# Editing a nanobody against a DUF1844 protein

The target is a DUF1844 domain-containing protein from a Planctomycetaceae bacterium; the sequence used here may represent just one domain of it.

Target sequence: MTDETQPTSSEGADEAEARRRDLENLPPPRFETLIQILSTQAVVALGMVPGPNGEVTREMPLARHFIDLLAILEEKTKGNRTPEENRNIDTALHELRIAFTHTSNQLKK

The binder is a nanobody of 115 residues.

Starting sequence: QVQLQESGGGLVQAGGSLRLSCAASGSLSDIIFMTWYRQAPGKQREWVATMAGSGMTYYASSVEGRFTLSRDNAKNTVYLQMNSLKPEDTAVYYCNLLDGVRQYWGQGTQVTVSS

The predicted pose of the binder on its target:
Amino acid sequence: MTDETQPTSSEGADEAEARRRDLENLPPPRFETLIQILSTQAVVALGMVPGPNGEVTREMPLARHFIDLLAILEEKTKGNRTPEENRNIDTALHELRIAFTHTSNQLKK
Amino acid sequence: QVQLQESGGGLVQAGGSLRLSCAASGSLSDIIFMTWYRQAPGKQREWVATMAGSGMTYYASSVEGRFTLSRDNAKNTVYLQMNSLKPEDTAVYYCNLLDGVRQYWGQGTQVTVSS
Repeated sequence: MTDETQPTSSEGADEAEARRRDLENLPPPRFETLIQILSTQAVVALGMVPGPNGEVTREMPLARHFIDLLAILEEKTKGNRTPEENRNIDTALHELRIAFTHTSNQLKK
Repeated sequence: QVQLQESGGGLVQAGGSLRLSCAASGSLSDIIFMTWYRQAPGKQREWVATMAGSGMTYYASSVEGRFTLSRDNAKNTVYLQMNSLKPEDTAVYYCNLLDGVRQYWGQGTQVTVSS
């Protein structure tokens, strides 16, 4: 009665395998991982990287939101970071702010 | 007036490695994003990986851990090191450069992974 060939969709099996691999390879819980999470959301909202559905969208208020969150992280951790962590967050904020302004200026045209 | 030149494609057996490169020339701002996409026959184009001007990297889940982006210190050349290749990685790989909202595309380089 049970037809185990029912889930022959390679898309479903591929997605499940991909999810399992993601969970087995989680990045270490470090400061740079927080930066990467917030930066990823910002670059997706800026339209620089596709979102989870694979489509490129641009939502400038959302990009500002994640940049502001990263700025809060930077402020709240001042004096409690390694030199490498300082470089990582300063570099991320610098690039995201310039990218936001550059993109905003191009959109006004 | 931006030109992109991809290279490094070829035929390789499963489990093998290839290194693609994308060199950008022309007038570029300092805030560019260089991205690899790929398209297999009969399929939609798929995002692979992106390097921001800062050097931050972003990967599709299907390639993370196997593919690594790097950059030449002379800037504007991005490399995609592809390890542990699978037949599913067979595609034309395209370099894309995004400068704000303006996109530039290369002509593509074929990667074929035989089983």

The site on the target takes in two helical stretches, Glu32 to Val43 and Thr91 to His102, plus the loop from Met48 to Pro50. Numbering runs sequentially along each chain and follows no antibody scheme.

All structures and binding outcomes here are computed, not measured. A script chooses the edits, and each mutant is built on the current lead and compared with it. The first lead is the starting nanobody, which cannot be placed on the target with confidence.

## I31Y/A52N/L98M

Predicted binding with I31Y/A52N/L98M worsens. The edits put an aromatic ring in CDR1, an amide in CDR2 and a more flexible hydrophobic chain in CDR3. Neither parent nor mutant docks reliably, so contacts cannot explain the result, and the starting design stays.

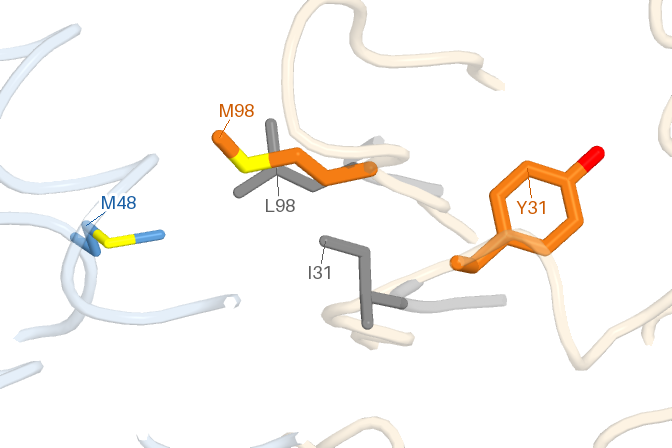
I31Y and L98M with target Met48, the old binder laid onto the new pose; old side chains are gray, new ones orange and target residues blue. Only one of the repeated predictions is pictured each time, with dashes for its possible hydrogen bonds; the discussion ignores those that don't recur across predictions.

## G100T

Engineered into the current lead, G100T is predicted to tighten binding. The nanobody now takes a defined position, with the new CDR3 threonine resting against target Ile98. Glycine has no side chain and leaves a loop very mobile, so threonine plausibly both steadies CDR3 and offers the isoleucine a small surface to meet. G100T is carried forward.

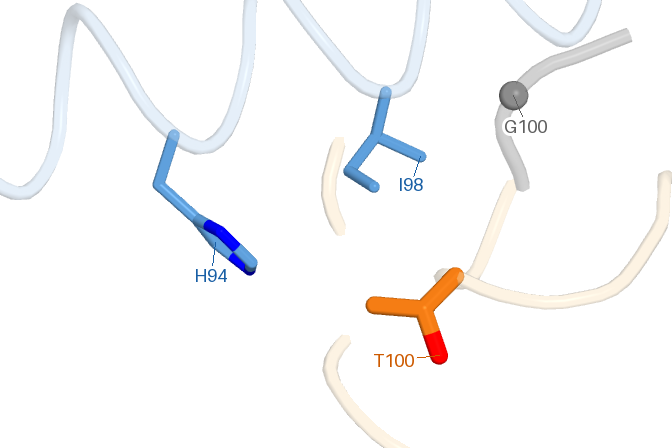
G100T with target His94 and Ile98, the old binder laid onto the new pose.

## G53N/L98N

The G53N/L98N mutant looks like a step backward in predicted binding. In the lead, the backbone of CDR2 Gly53 hydrogen-bonds to target Glu95, while CDR3 Leu98 lies against target Ala99 and His102. The mutant's placement is uncertain. A side chain at 53 may disturb the backbone's approach, and a polar amide is a poor substitute for leucine beside an alanine, but the two effects cannot be separated.

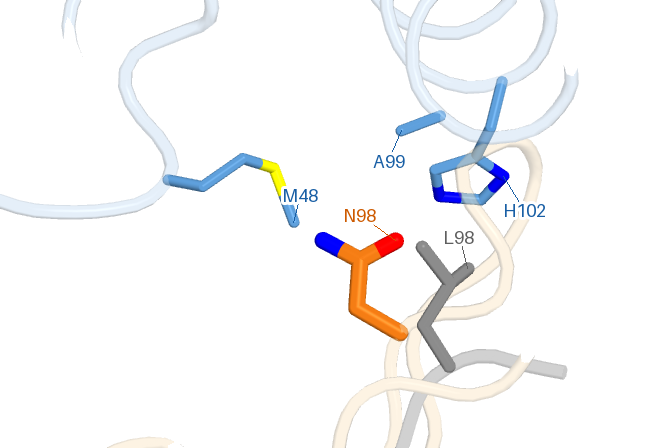
L98N with target Met48, Ala99 and His102, the mutant laid onto the earlier design's pose.

## T100L

Carrying T100L, the binder is predicted to bind far worse than the current lead. Thr100 sat against target Ile98, and with leucine there the complex is no longer well defined. More hydrophobic surface is evidently not enough. With glycine and leucine both behind threonine, I infer that this spot suits a compact side chain, perhaps helped by threonine's hydroxyl or its branching close to the backbone.

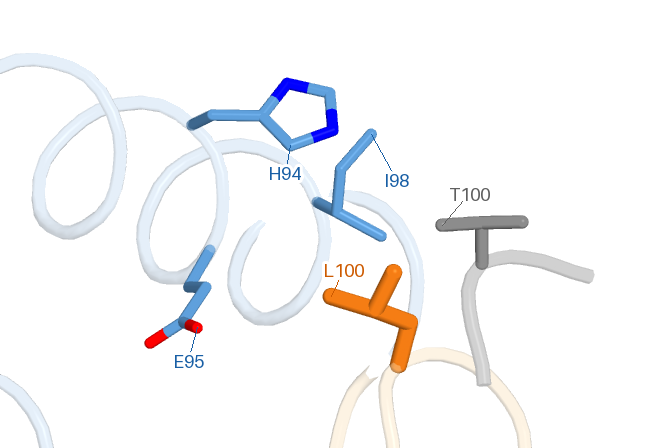
T100L with target His94, Glu95 and Ile98.

## M56Q

Computed binding with M56Q worsens. Met56, in CDR2, lies along target Gln36 and Ser39. Glutamine keeps the Gln36 contact, gives up Ser39 and adds a hydrogen bond to target Thr40. An amide must shed water to make such a bond, and here that apparently fails to repay the lost nonpolar packing.

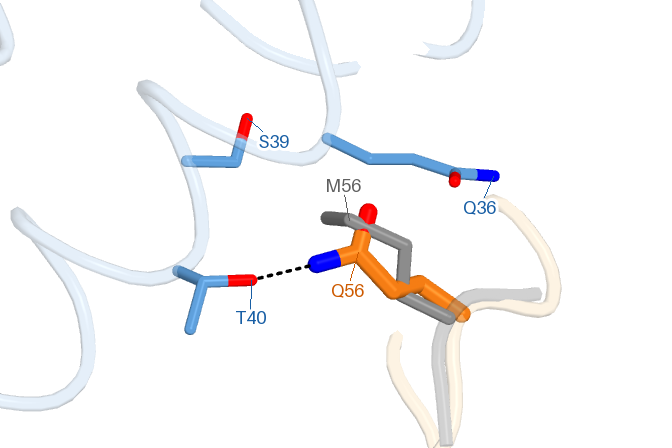
M56Q with target Gln36, Ser39 and Thr40.

## I31K/A52F

Introduced into the current lead, I31K/A52F is predicted to loosen binding greatly. Ile31 in CDR1 and Ala52 in CDR2 each only graze target Glu95, and the mutant has no dependable docking. Lysine near a glutamate sounds attractive, but it comes with a bulky ring in place of a methyl group. Crowding at 52 is one possible cause, though either edit could be responsible.

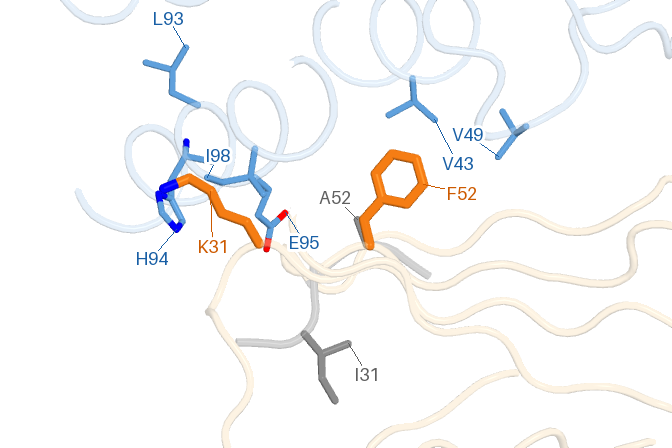
I31K and A52F with target Val43, Val49, His94, Glu95 and Ile98, the mutant laid onto the earlier design's pose.

## Y58W

The Y58W mutant looks like a large improvement in predicted binding. Tyr58, in CDR2, hydrogen-bonds to target Thr40 and leans on both Thr40 and Val49. Tryptophan preserves all of this and extends to target Ser39 and Val43. Elsewhere, binder Phe33 gains contact with target Glu95, while binder Thr50 slips off target Val49.

The indole seems well matched to this patch: it is broad enough to span the valines of the helix and the loop, yet keeps a polar group for the threonine. Y58W joins the lead.

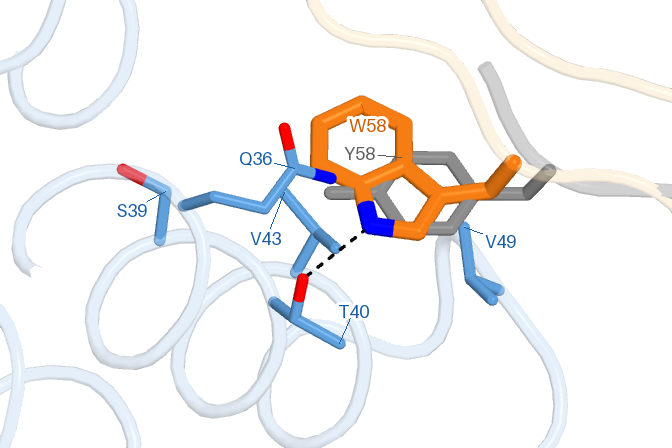
Y58W with target Gln36, Ser39, Thr40, Val43 and Val49.

## M56F/Q103E

Carrying M56F/Q103E, the binder is expected to bind better than the current lead. Met56 now reaches target Ile35, Gln36 and Ser39; phenylalanine holds the first two and lets go of the serine. In CDR3, Gln103 rested on target His102, whereas Glu103 hydrogen-bonds to target Gln106. A rigid ring may cover the helix at less cost in flexibility, and a carboxylate is a good hydrogen-bond acceptor. Neither edit can take sole credit, and both are kept.

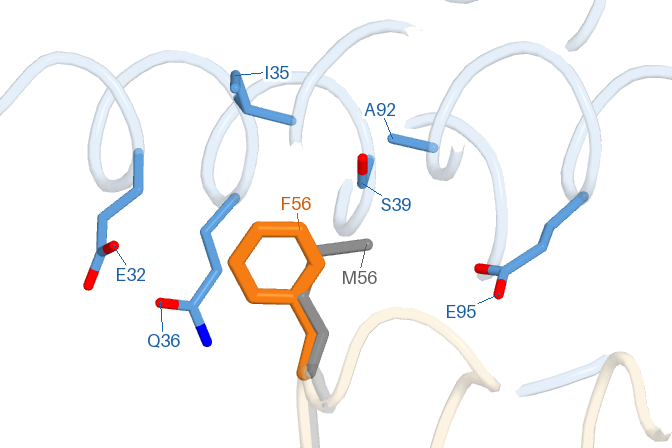
M56F with target Glu32, Ile35, Gln36, Ser39, Ala92 and Glu95.

## L28I/I32L

Predicted binding with L28I/I32L holds about level. Both edits exchange isomers in CDR1. Position 28 has no persistent contact with the target either way, and Leu32 meets target Glu95 and Ile98 just as Ile32 does. Binder Phe56 picks up target Ser39 without an evident benefit, and the lead is unchanged.

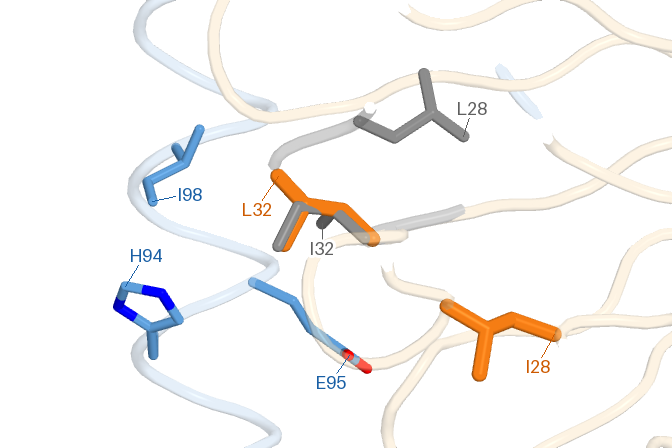
L28I and I32L with target His94, Glu95 and Ile98.

## I32N/T50R/S54E

Built into the current lead, I32N/T50R/S54E is predicted to weaken binding sharply. In the lead, binder Ile32 covers target Glu95 and Ile98, and CDR2 Thr50 is back against target Val49. Ser54, also in CDR2, touches target Thr91 and hydrogen-bonds to Glu95 through both backbone and side chain.

The mutant cannot be positioned reliably, and each edit is suspect. Asparagine removes hydrophobic surface, arginine brings a long charged chain to a valine, and glutamate puts a negative charge beside another.

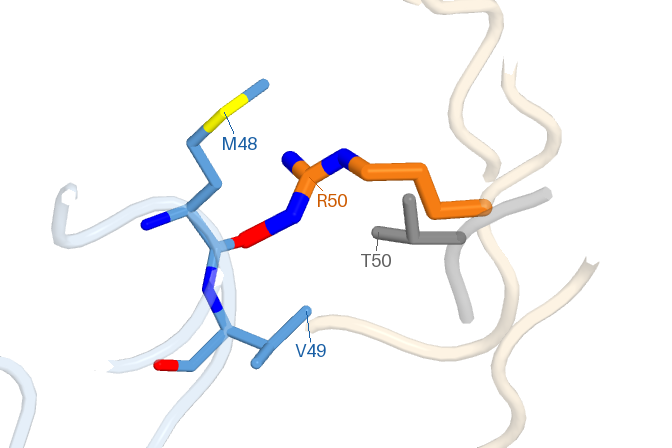
T50R with target Met48 and Val49.

## T50V/F56L

The T50V/F56L mutant looks like a setback for predicted binding. Valine is about the size of threonine, yet only brushes target Val49. Leu56 retains target Gln36 but loses Ile35, and binder Leu98 comes away from target Ala99. The packing thins in several places, which probably accounts for the decline without showing which edit matters more.

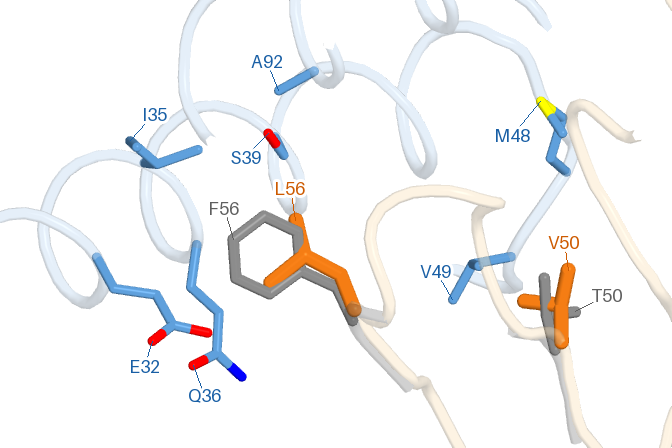
T50V and F56L with target Glu32, Ile35, Gln36, Ser39, Met48 and Val49.

## W58D/D99N

Carrying W58D/D99N, the binder is modelled as binding far worse than the current lead, and it no longer settles into a credible pose. Trp58 covered target Ser39, Thr40, Val43 and Val49 and hydrogen-bonded to Thr40; a short, charged aspartate can hardly replace that surface. CDR3 Asp99 only skimmed target Ile98. I suspect the loss of tryptophan, although D99N is not tested alone.

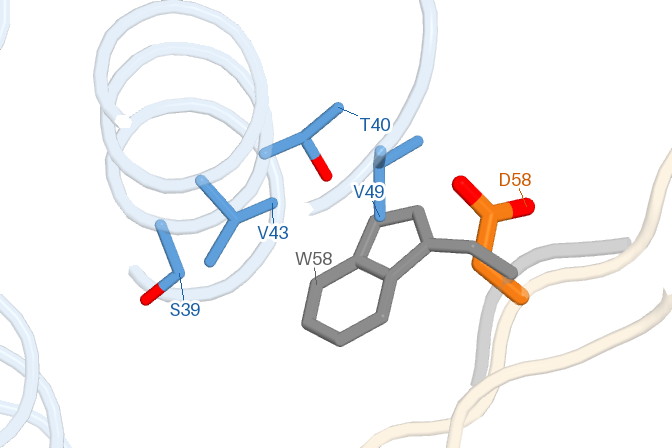
W58D with target Ser39, Thr40, Val43 and Val49, the mutant laid onto the earlier design's pose.

## I32L

Computed binding with I32L alone holds. Leucine again takes over isoleucine's contacts with target Glu95 and Ile98, while target Ser39 passes from binder Trp58 to binder Phe56. The exact branching at 32 seems unimportant, and the lead stays as it is.

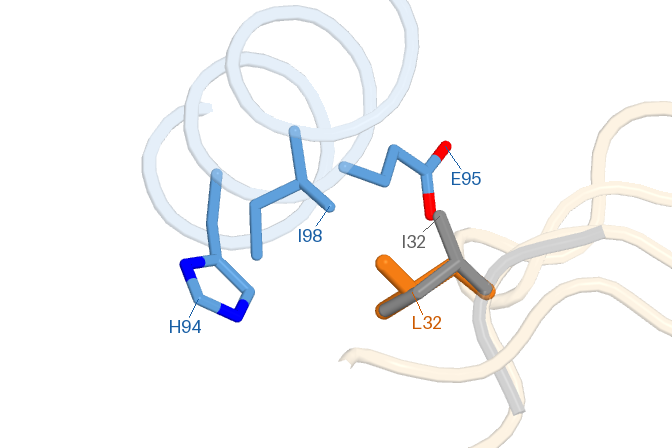
I32L with target His94, Glu95 and Ile98.

## A52P/F56Y

Engineered into the current lead, A52P/F56Y is expected to loosen binding. Proline, like alanine, makes only glancing contact with target Glu95, and Tyr56 keeps target Gln36 but not Ile35. Binder Ser54, though unedited, loses its contact with target Thr91 and its hydrogen bonds to Glu95. Proline may reshape CDR2, or the tyrosine hydroxyl may push the loop aside; either would show how an edit can cost a neighbor its interactions.

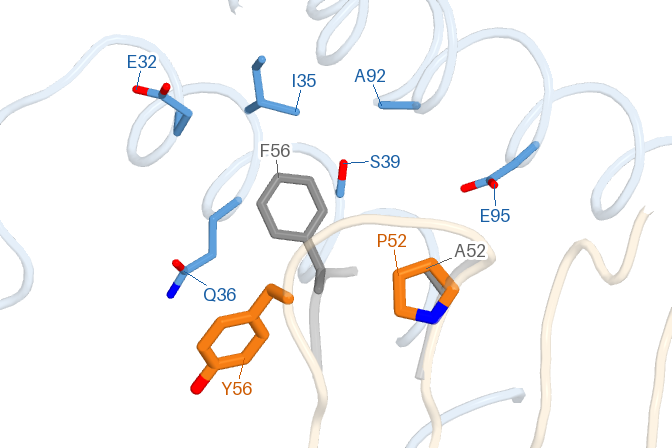
A52P and F56Y with target Glu32, Ile35, Gln36, Ser39, Ala92 and Glu95.

## L98M

The L98M mutant looks like a wash for predicted binding. Methionine lies against target Ala99 and His102 as leucine does, suggesting that either medium-sized hydrophobic chain will serve. Its earlier appearance in I31Y/A52N/L98M was on a different background and with other edits, so it says little about methionine itself. The lead keeps leucine.

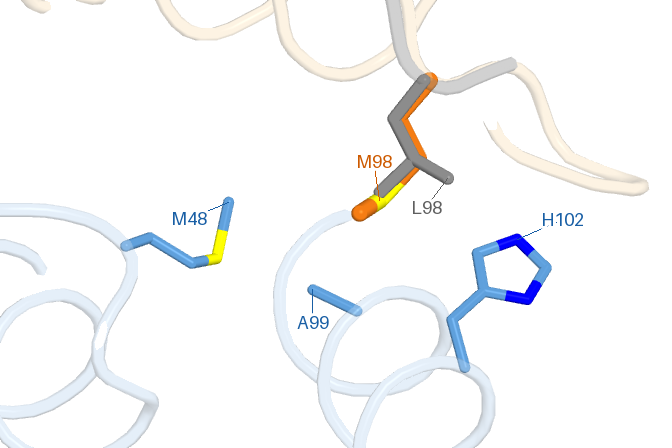
L98M with target Met48, Ala99 and His102.

## L28I/I32L/R102G

Carrying L28I/I32L/R102G, the binder is predicted to bind better than the current lead. Leu32 maintains the contacts with target Glu95 and Ile98, and target Ser39 again shifts from binder Trp58 to Phe56. Neither position 28 nor CDR3 position 102 touches the target consistently, before or after.

Because L28I/I32L made no clear difference on this same lead, the gain points to R102G, at least in their company. The contacts do not explain it, though glycine might let CDR3 settle differently. All three edits are kept.

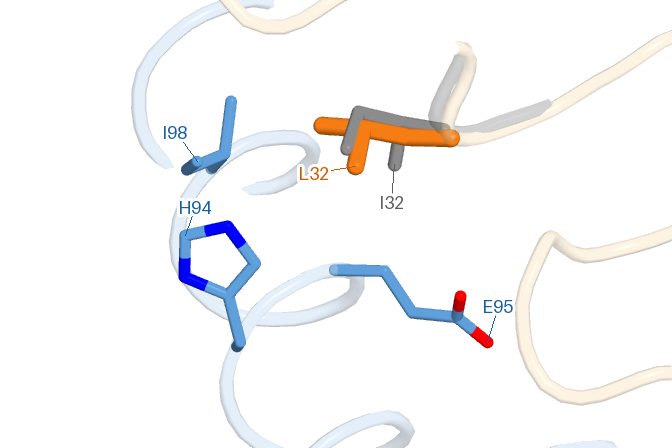
I32L with target His94, Glu95 and Ile98.

## The final design

The best design overall carries L28I/I32L/M56F/Y58W/G100T/R102G/Q103E. Its predicted binding is far better than the start's, and its interface is modelled with confidence.

Final sequence: QVQLQESGGGLVQAGGSLRLSCAASGSISDILFMTWYRQAPGKQREWVATMAGSGFTWYASSVEGRFTLSRDNAKNTVYLQMNSLKPEDTAVYYCNLLDTVGEYWGQGTQVTVSS

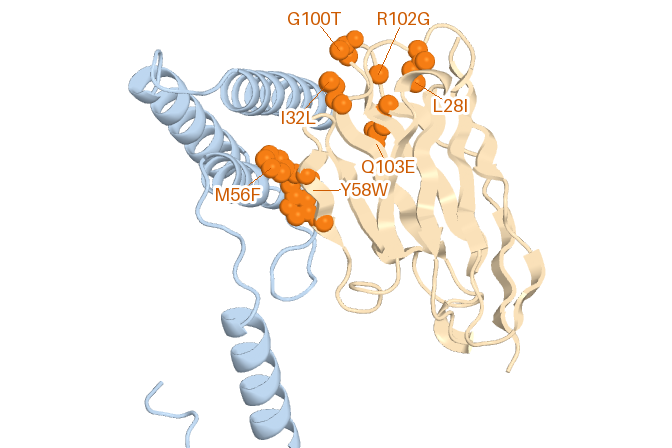
The whole final complex, with the target pale blue, the binder pale orange and side chains that differ from the start as orange spheres.

## What this target wants from a binder

On the target's Glu32 to Val43 helix and the nearby loop, the predictions favor aromatic side chains from CDR2. The clearest case is tryptophan at binder position 58, spanning target Val43 and Val49 while hydrogen-bonding to Thr40. Phenylalanine at 56 covers target Glu32, Ile35, Gln36 and Ser39 in the final model. Binder Thr50 and framework Trp47 meet target Val49, with Trp47 also reaching Pro50.

Around target Glu95, the predictions favor keeping CDR2 small, with Ala52 beside the hydrogen-bonding Gly53 and Ser54. Binder Phe33 links the two helical stretches, touching target Val43, Met48, Glu95 and Ala99. Target Ile98 is best served by leucine or isoleucine at binder position 32 and a compact threonine at 100, and target Ala99 and His102 by leucine or methionine at binder position 98. Binder Glu103 ends up hydrogen-bonded to target His102, and glycine is preferred to arginine at binder position 102.

The single edits to avoid, by these predictions, are leucine at binder position 100 and glutamine at 56. Combined edits also caution, less conclusively, against enlarging binder residues 52 to 54, using leucine or tyrosine at 56, and placing strongly polar or charged side chains at 32, 50, 58 or 98.